The binder covers a surface with two characters. One part is the greasy face of a helix, lined with leucine, isoleucine, alanine and phenylalanine, with lysines close by. The other is a set of strands and a loop carrying aromatic residues and several glutamates. The target is a HicB-like antitoxin domain from a Patescibacteria group bacterium, and the binder is an antibody Fv. All structures and outcomes here are computed predictions judged at the binding interface, not measurements, so whether any design really binds is unknown.

Target sequence: MVKQLILTTKIWKEGRWFVAYSPEFEVASQGKTKEEAEKNLKIAINLFLETAKKKGTLLQILKESGFIKEKNDWLMPSIIIFPFEVKV

Starting design, heavy then light chain: VH: DVQLQQSGAELVRPGASVKLSCKASGYTFTSPKIHWVKQTPVHGLEWIGAINLDSGNSAYSQKFKGKATKTADKSSSTAYMELRSLTSEDSAVYYCTIYAVSYMGLGYWGQGTLVTVSS VL: DIVMTQSPKSMSMSVGERVTLSCKASENVLNLVSWYQQKPEQSPKLLIYGASNRATGVPDRFTGSGSATDFTLTLSSVQAEDLADYYCGQVLSYPRTFGAGTKLELK

Predicted starting complex, target first:
Amino acid sequence: MVKQLILTTKIWKEGRWFVAYSPEFEVASQGKTKEEAEKNLKIAINLFLETAKKKGTLLQILKESGFIKEKNDWLMPSIIIFPFEVKV
Amino acid sequence: DVQLQQSGAELVRPGASVKLSCKASGYTFTSPKIHWVKQTPVHGLEWIGAINLDSGNSAYSQKFKGKATKTADKSSSTAYMELRSLTSEDSAVYYCTIYAVSYMGLGYWGQGTLVTVSS
Amino acid sequence: DIVMTQSPKSMSMSVGERVTLSCKASENVLNLVSWYQQKPEQSPKLLIYGASNRATGVPDRFTGSGSATDFTLTLSSVQAEDLADYYCGQVLSYPRTFGAGTKLELK
């Protein structure tokens, strides 16, 4: 049984909308505010995971998305964030 | 502008294998997953699976598990899909496509590769 | 798998008519529906994303609406260049699934 997953989220403004994105599952959402976009993304991810669980494909999808099973937990894919200096 | 350039049409015999390619260019964000979609008049558009060009992790629709094998060449930004044990049911146009985050979905499509399995 | 059901299968119309195409999902897909246009021997072209947002370069006469399970694509005034097959697809769940399409034909 999967208890908790740690996911990454990228949120930015695209025109008049905020877009929130989960790269692990390729699920996105929109909102008029950053908070609304994040809330909508959580709803979308929950439905994504519920559908996978109902179909019996949850564990396969986690593995295919790069999660690694360690005993009782699923570790998120490795993500590295670097500060990058740009001369403008 | 993301561009997906697919390999040319294939005419193959039953029982053979074919390897299709899809080269991605013009993207400026993290390594994309290349998705593959089959199109026939009978079944319409069917998602086959995807491969992450960076990690090599792949996913398959249950229907295509065992039929399709995906690999990637990160240095050339090229995804490959091999279809094995070909039958007439495998005759189709095969598209590669990329999830476009700004479009919240499959927004960039290759030109398609026609595979014809002779009977 | 989430089934996307499109209607009608085909439709004949005159230039200038208003057309509404239907797409129904077998399960809640939120607003995570795309609409595609496909002309003969061409790849699908994204028209609408997130149920109601037009992709870049798509004319204002294309309008998408709906949420959850019921979605529509409306052409306010059909032009000759709009004659094509139209597909909906959901991007909430794997596998990604598509409707069987609606063919728009000129009378």

H: and L: mark the binder's chains, and numbering runs sequentially along each chain. The parent is the best design so far, at first the starting design.

### Variant 1: L:L92K and L:S93T

This pair of CDR-L3 substitutions is strongly disfavored by the calculation, so the parent stays. In the parent, L:Leu92 packs against target Ala44 and Leu47, while L:Ser93 only grazes Phe48 and Thr51. The model places neither new side chain reliably, so there are no new contacts to read. A likely factor is the charge that lysine brings to a greasy patch, though the two changes aren't separated.

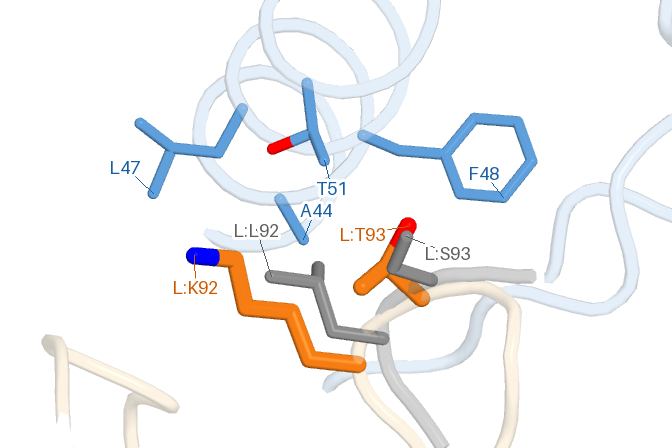
Close-up of L:L92K and L:S93T near target Ala44, Leu47, Phe48 and Thr51, with old side chains gray, new ones orange and target residues blue. Dashes in these pictures mark polar contacts in a single prediction; the text goes by what most predictions agree on, which may be fewer bonds.

### Variant 2: H:S58D, L:V91A and L:S93N

By the score, this variant is level with the parent, which is kept. H:Asp58 in CDR-H2 touches target Glu64 as lightly as the serine did, and L:Ala91 stays at the margin of Glu26, like the valine. L:Asn93 now packs on Phe48 and Thr51, and the backbone of L:Tyr94 gains an H-bond to Lys55. The contacts don't show why these gains bring no advantage.

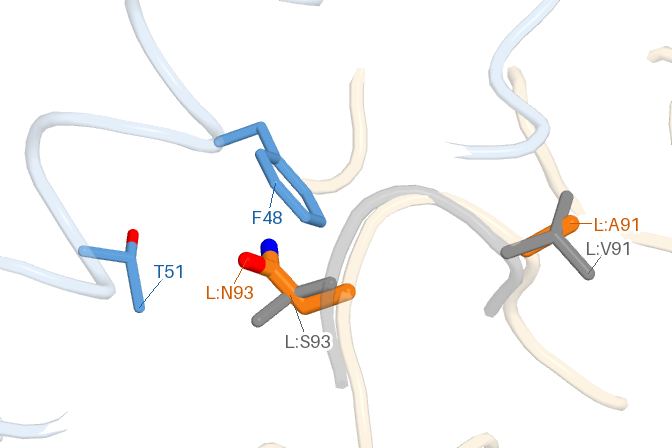
Close-up of L:S93N and L:V91A near target Phe48 and Thr51.

### Variant 3: L:S93D

This single substitution is plainly favored by the calculation and becomes the new parent. The serine had only slight contact with target Phe48 and Thr51, whereas L:Asp93 forms a salt bridge with Lys55. Next door, the L:Tyr94 side chain trades its H-bond to Glu26 for one to the backbone of Phe25, and its backbone gains an H-bond to Lys55. The simplest inference is that a negative charge suits a spot facing a lysine.

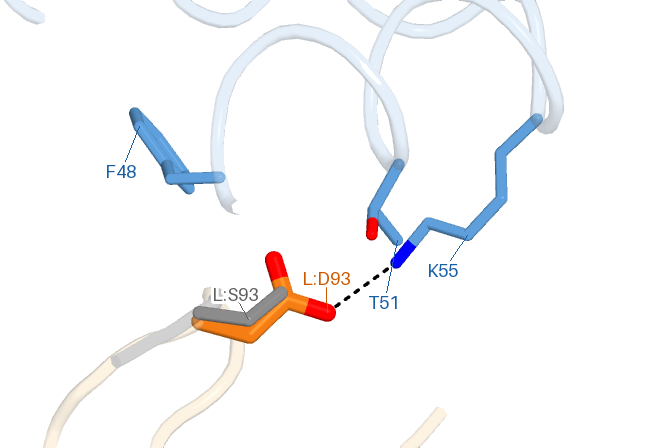
Close-up of L:S93D near target Phe48, Thr51 and Lys55.

### Variant 4: H:V101I, L:E27M and L:L32A

The trio is far inferior by the score, and the parent carries on. H:Ile101 in CDR-H3 packs on target Trp12 and Tyr21 just as valine did, and L:Met27 gains packing on Leu47. L:Ala32 in CDR-L1, however, loses the light touch that leucine had with Val27, Ala28 and Ala44. Elsewhere, H:Lys33 loses its H-bond to the backbone of Glu24, and H:Ser102 loses its own to Glu14. The shorter alanine may leave a gap, but the blame can't be assigned.

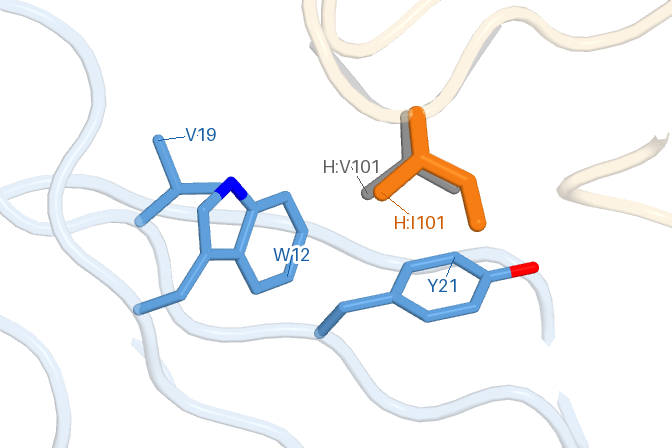
Close-up of H:V101I near target Trp12, Val19 and Tyr21.

### Variant 5: L:L30W and L:L32Y

These two CDR-L1 substitutions are strongly disfavored by the calculation, leaving the parent in place. L:Leu30 packs on target Ile43, Ala44 and Leu47; L:Trp30 reaches Asn40 and Ile43 instead. L:Tyr32 actually gains, packing on Val27, Ala28 and Ala44 with an H-bond to the backbone of Ala28. Against that, L:Asn28 loses Leu47, L:Asn53 loses its H-bond to Gln30, and H:Met104 loses Ser29. Perhaps the aromatic bulk is too much for this space.

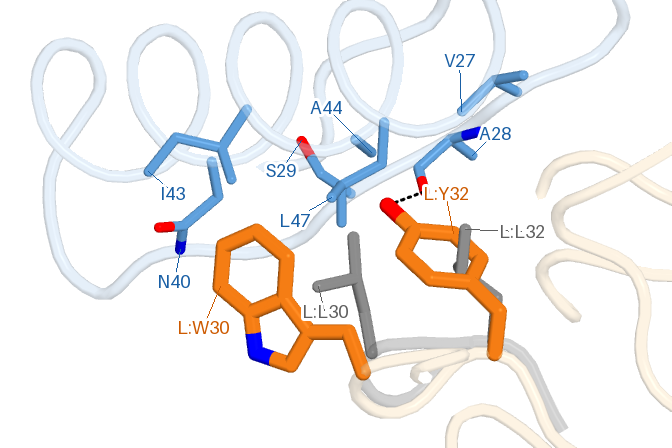
Close-up of L:L30W and L:L32Y near target Val27, Ala28, Ser29, Asn40, Ile43, Ala44 and Leu47.

### Variant 6: H:N57Q and L:L32V

The pair is inferior by the score, so the parent is unchanged. In CDR-H2, H:Asn57 only skims target Glu64 and Gly66, while H:Gln57 packs on Glu64 and H-bonds to the backbone of Lys63. L:Val32 loses leucine's slight contact with Val27, Ala28 and Ala44. The gain at 57 doesn't rescue the design; the smaller residue at L:32 may matter, but the two were tried together.

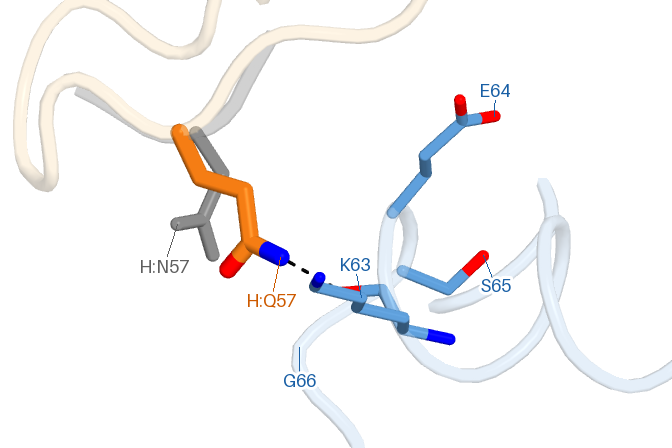
Close-up of H:N57Q near target Lys63, Glu64, Ser65 and Gly66.

### Variant 7: H:V101Y and L:Y94I

Together these are strongly disfavored by the calculation, and the parent remains. H:Tyr101 still packs on target Trp12 and Tyr21 and adds packing and an H-bond to Lys10. L:Ile94 still packs on Phe48, and its backbone still H-bonds to Lys55, but it can't replace the tyrosine side chain's H-bond to the backbone of Phe25. H:Lys33 also loses its H-bond to the backbone of Glu24. Lost polar contacts may contribute, though they hardly account for so large a drop.

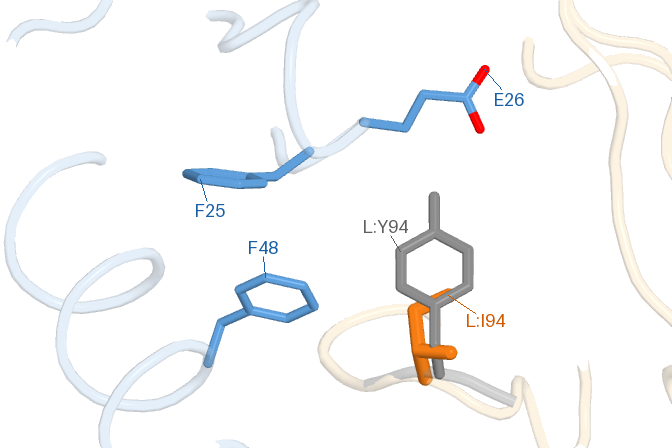
Close-up of L:Y94I near target Phe25, Glu26 and Phe48.

### Variant 8: H:K33A, L:L92W and L:Y94V

This variant is far inferior by the score, so the parent is retained. Three working residues change at once: H:Lys33, which packs on target Glu26 and H-bonds to the backbone of Glu24; L:Leu92, which packs on Ala44 and Leu47; and L:Tyr94, which packs on Phe48 and H-bonds to the backbone of Phe25. None of the replacements is placed reliably. Alanine does remove a positive charge near Glu26, but no single change can be blamed.

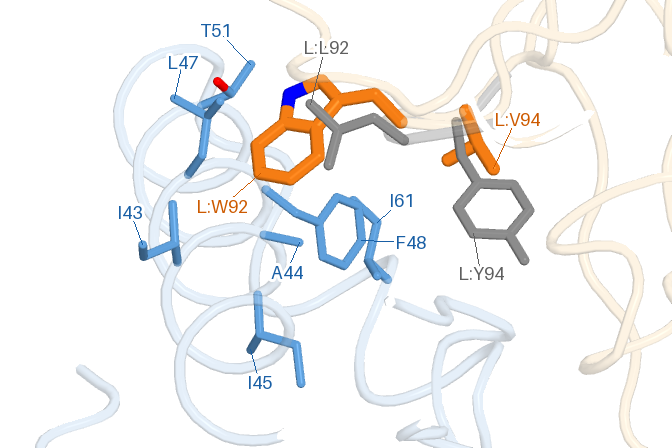
Close-up of L:L92W and L:Y94V, laid onto the earlier design's pose, near target Ile43, Ala44, Ile45, Leu47, Phe48, Thr51 and Ile61.

### Variant 9: H:N57L and L:Y94R

The calculation plainly favors this pair, which becomes the new parent. H:Leu57 makes only glancing contact with target Lys63, Glu64, Ser65 and Gly66, much as asparagine did nearby. L:Arg94 still packs on Phe48 and keeps the backbone H-bond to Lys55, while its side chain H-bonds to Ser65 and to the backbone of Glu24. A long, polar side chain plausibly suits this mixed site, although H:N57L may share the credit.

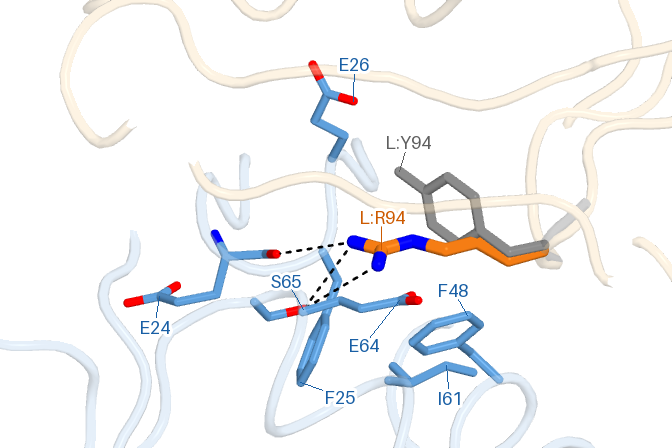
Close-up of L:Y94R near target Glu24, Phe25, Glu26, Phe48, Ile61, Glu64 and Ser65.

### Variant 10: H:Y99V, L:N53H and L:D93Q

By the score, the trio is inferior, and the parent stands. H:Tyr99 in CDR-H3 packs on target Tyr21 and Glu26 and H-bonds to the backbone of Ala28; H:Val99 has no steady contact. L:His53 keeps the H-bond to Gln30 and adds packing there and on Trp17. L:Gln93 swaps the Lys55 salt bridge for H-bonds to Thr51 and the backbone of Leu47. Losing an aromatic ring and a charge pair may outweigh the gains.

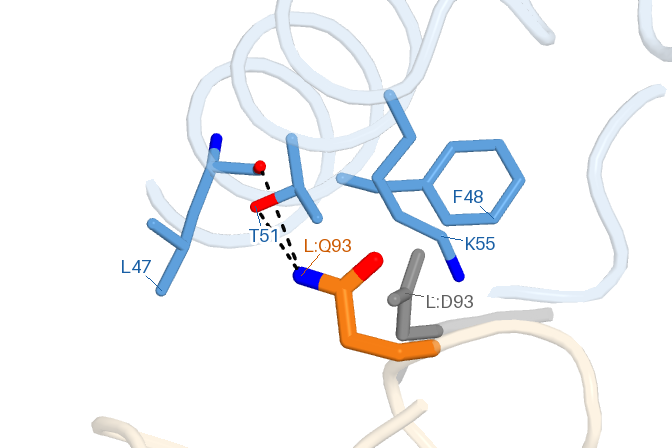
Close-up of L:D93Q near target Leu47, Phe48, Thr51 and Lys55.

### Variant 11: H:S58T

This lone substitution is level with the parent by the score and isn't carried forward. Serine and threonine both just graze target Glu64. They are similar in size and polarity, which fits the lack of change.

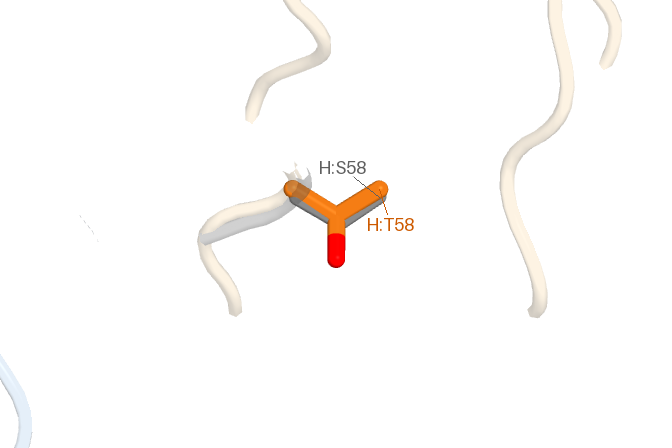
Close-up of H:S58T, with no target residue close enough to be drawn.

### Variant 12: H:S58T, H:M104F and L:R94W

The combination is disfavored by the calculation, so the parent holds its place. H:Phe104 keeps methionine's packing on target Ala28, Ser29 and Gln30 and adds Val19. L:Trp94 packs on Phe25, Phe48 and Ile61, but loses arginine's H-bond to Ser65. L:Asn53 also loses its H-bond to Gln30. Since H:S58T alone is neutral, the cost probably involves the other two; swapping a charged side chain for a greasy one is a possible reason.

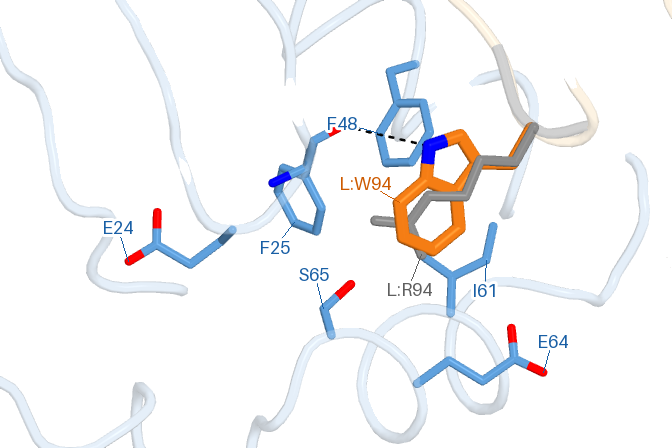
Close-up of L:R94W near target Glu24, Phe25, Phe48, Ile61, Glu64 and Ser65.

### Variant 13: H:K33R, H:S58T and H:V101P

This trio is plainly superior by the score and becomes the new parent. H:Lys33 in CDR-H1 packs on target Glu26; H:Arg33 does too, adding a salt bridge there and H-bonds to the backbone of Pro23 and Glu24. H:Pro101 packs on Trp12 and Tyr21 as valine did, and H:Thr58 is as marginal as serine. Arginine's charge and extra polar contacts are a natural explanation, but H:V101P may also contribute.

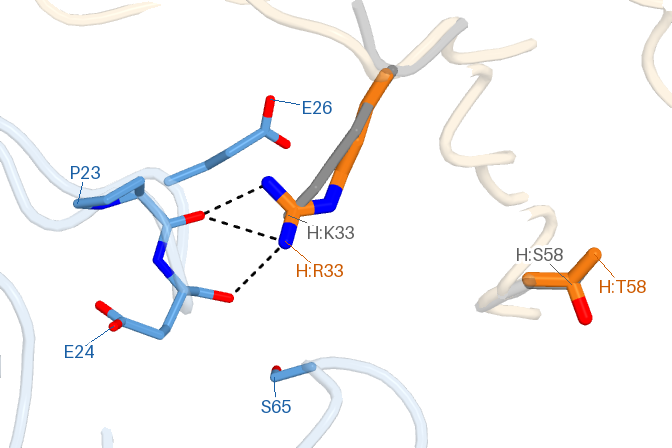
Close-up of H:K33R and H:S58T near target Pro23, Glu24, Glu26 and Ser65.

### Variant 14: H:R33E and H:Y99F

The calculation disfavors this pair, and the parent is kept. H:Glu33 sits beside target Glu26 with the same charge and gives up arginine's salt bridge and H-bonds. H:Phe99 preserves the packing on Tyr21, Glu26, Val27 and Ala28 but loses tyrosine's H-bond to the backbone of Ala28. Repulsion between the two glutamates is a likely part of the cost.

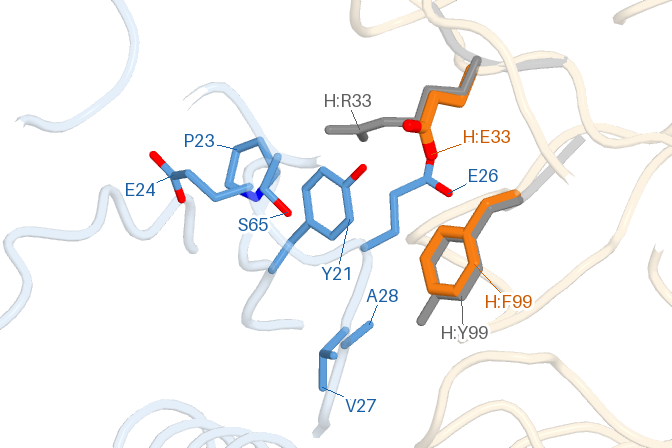
Close-up of H:Y99F and H:R33E near target Tyr21, Pro23, Glu24, Glu26, Val27, Ala28 and Ser65.

### Variant 15: H:P101G and L:L30F

This pair is far inferior by the score, leaving the parent as it was. H:Gly101 only brushes target Trp12 and Glu14, where proline packed on Trp12 and Tyr21. L:Phe30 keeps leucine's contacts with Ile43, Ala44 and Leu47 and adds Asn40. H:Arg33 loses both backbone H-bonds, and H:His35 loses its H-bond to Glu26. Glycine has no side chain to fill the space, which may explain part of the loss.

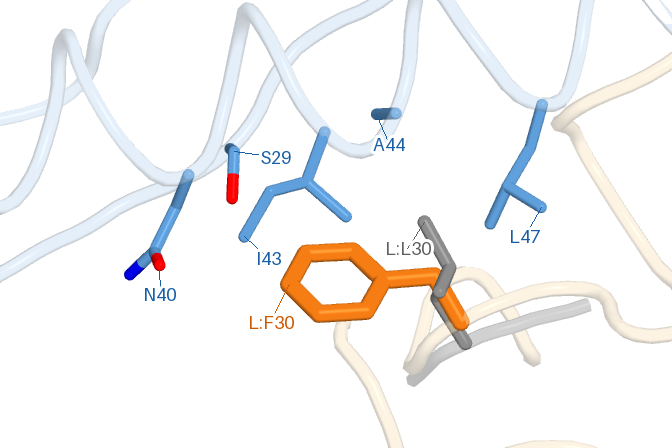
Close-up of L:L30F near target Ser29, Asn40, Ile43, Ala44 and Leu47.

### Variant 16: L:P95L

Alone, this CDR-L3 substitution is about even with the parent by the score, and the parent is retained. Proline and leucine both lie at the fringe of target Lys55. Nearby, L:Arg94 gains packing on Ile61 but loses its backbone H-bond to Lys55. A position with so little contact plausibly has little influence.

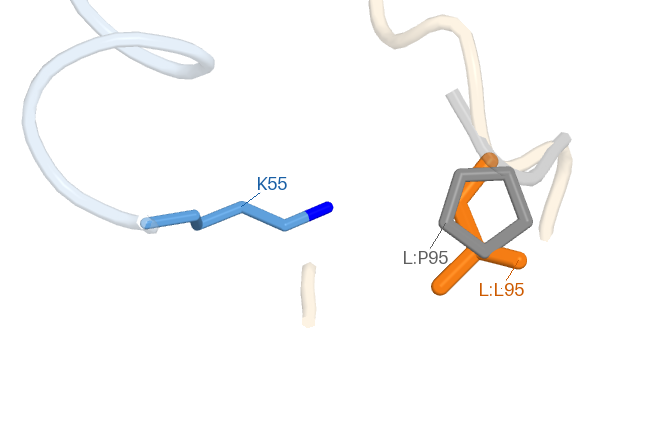
Close-up of L:P95L near target Lys55.

### Variant 17: H:M104P and L:L30S

The two together are strongly disfavored by the calculation, so the parent stays. H:Pro104 still packs on target Ala28 and Gln30 but loses Ser29. L:Ser30 merely grazes Leu47, where leucine packed on Ile43, Ala44 and Leu47. A small polar residue is a poor match for that greasy helix face, a probable though unisolated cause.

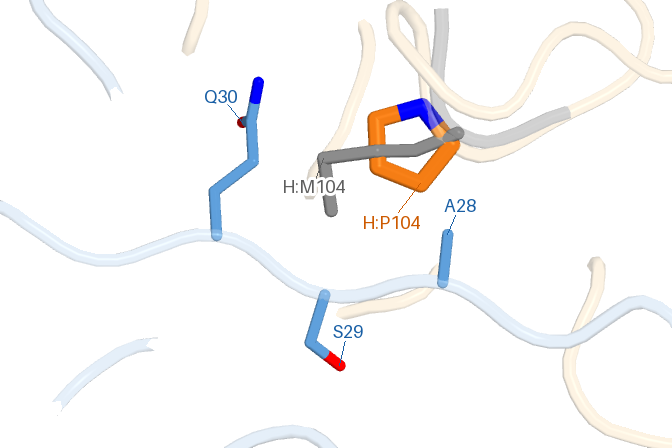
Close-up of H:M104P near target Ala28, Ser29 and Gln30.

### Variant 18: H:Y99L, L:L32M and L:D93S

This trio is far inferior by the score, and the parent is unchanged. H:Leu99 packs only on target Glu26, without tyrosine's reach to Tyr21, Val27 and Ala28 or its H-bond. L:Met32 gains packing on Ala28, while L:Ser93 gives up the salt bridge with Lys55. Losing the ring and the charge pair together is a reasonable explanation.

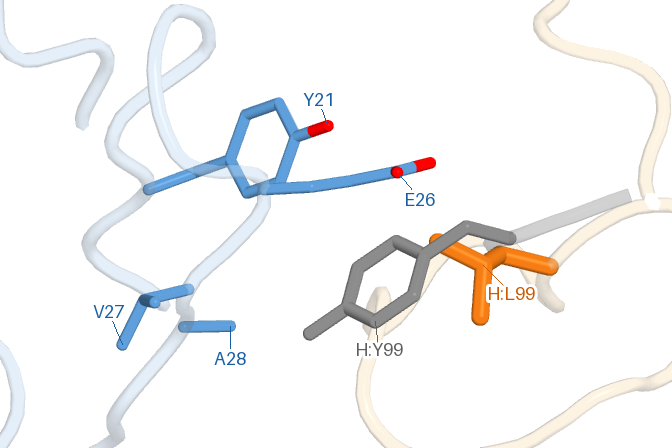
Close-up of H:Y99L near target Tyr21, Glu26, Val27 and Ala28.

### The overall best

The best design is the parent set by variant 13. It carries H:K33R, H:N57L, H:S58T, H:V101P, L:S93D and L:Y94R, and is strongly favored by the calculation over the starting design.

Final design, heavy then light chain: VH: DVQLQQSGAELVRPGASVKLSCKASGYTFTSPRIHWVKQTPVHGLEWIGAINLDSGLTAYSQKFKGKATKTADKSSSTAYMELRSLTSEDSAVYYCTIYAPSYMGLGYWGQGTLVTVSS VL: DIVMTQSPKSMSMSVGERVTLSCKASENVLNLVSWYQQKPEQSPKLLIYGASNRATGVPDRFTGSGSATDFTLTLSSVQAEDLADYYCGQVLDRPRTFGAGTKLELK

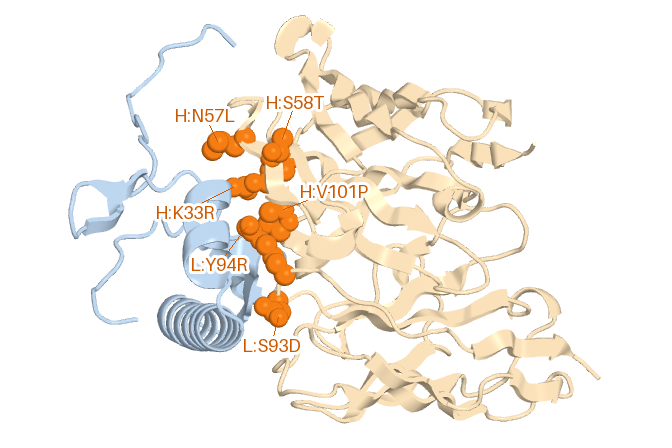
The whole final complex, with the target pale blue, the binder pale orange and the side chains that differ from the start shown as orange spheres.

### What this target wants from a binder

The predictions favor matching charge at the rim and greasy contact on the helix. The clearest lesson is L:93, where aspartate, tested alone, improves on serine by pairing with target Lys55. At H:33 they favor a positive side chain, arginine above all, near Glu26; alanine and glutamate appear only in losing combinations. At L:94, arginine does best, while isoleucine, valine and tryptophan all come in inferior groups.

For the helix, leucine at L:30 and L:92 is the safe choice: every replacement tried falls in a strongly disfavored combination, whether larger, smaller or polar. Leucine at L:32 also looks worth keeping, despite its light contact. On the strands, tyrosine at H:99 offers both a ring and an H-bond, and valine, leucine and phenylalanine all accompany losses. Methionine at H:104 and a compact, greasy proline at H:101 are the best supported there. Most of these cautions come from grouped substitutions, so they are leads rather than proofs.

H:58 and L:95 tolerate the single changes tried, so they offer little leverage. Avoid a negative charge beside Glu26, a lysine at L:92, and trading away the Lys55 salt bridge. New contacts alone are no guarantee: several variants gain them and still score worse.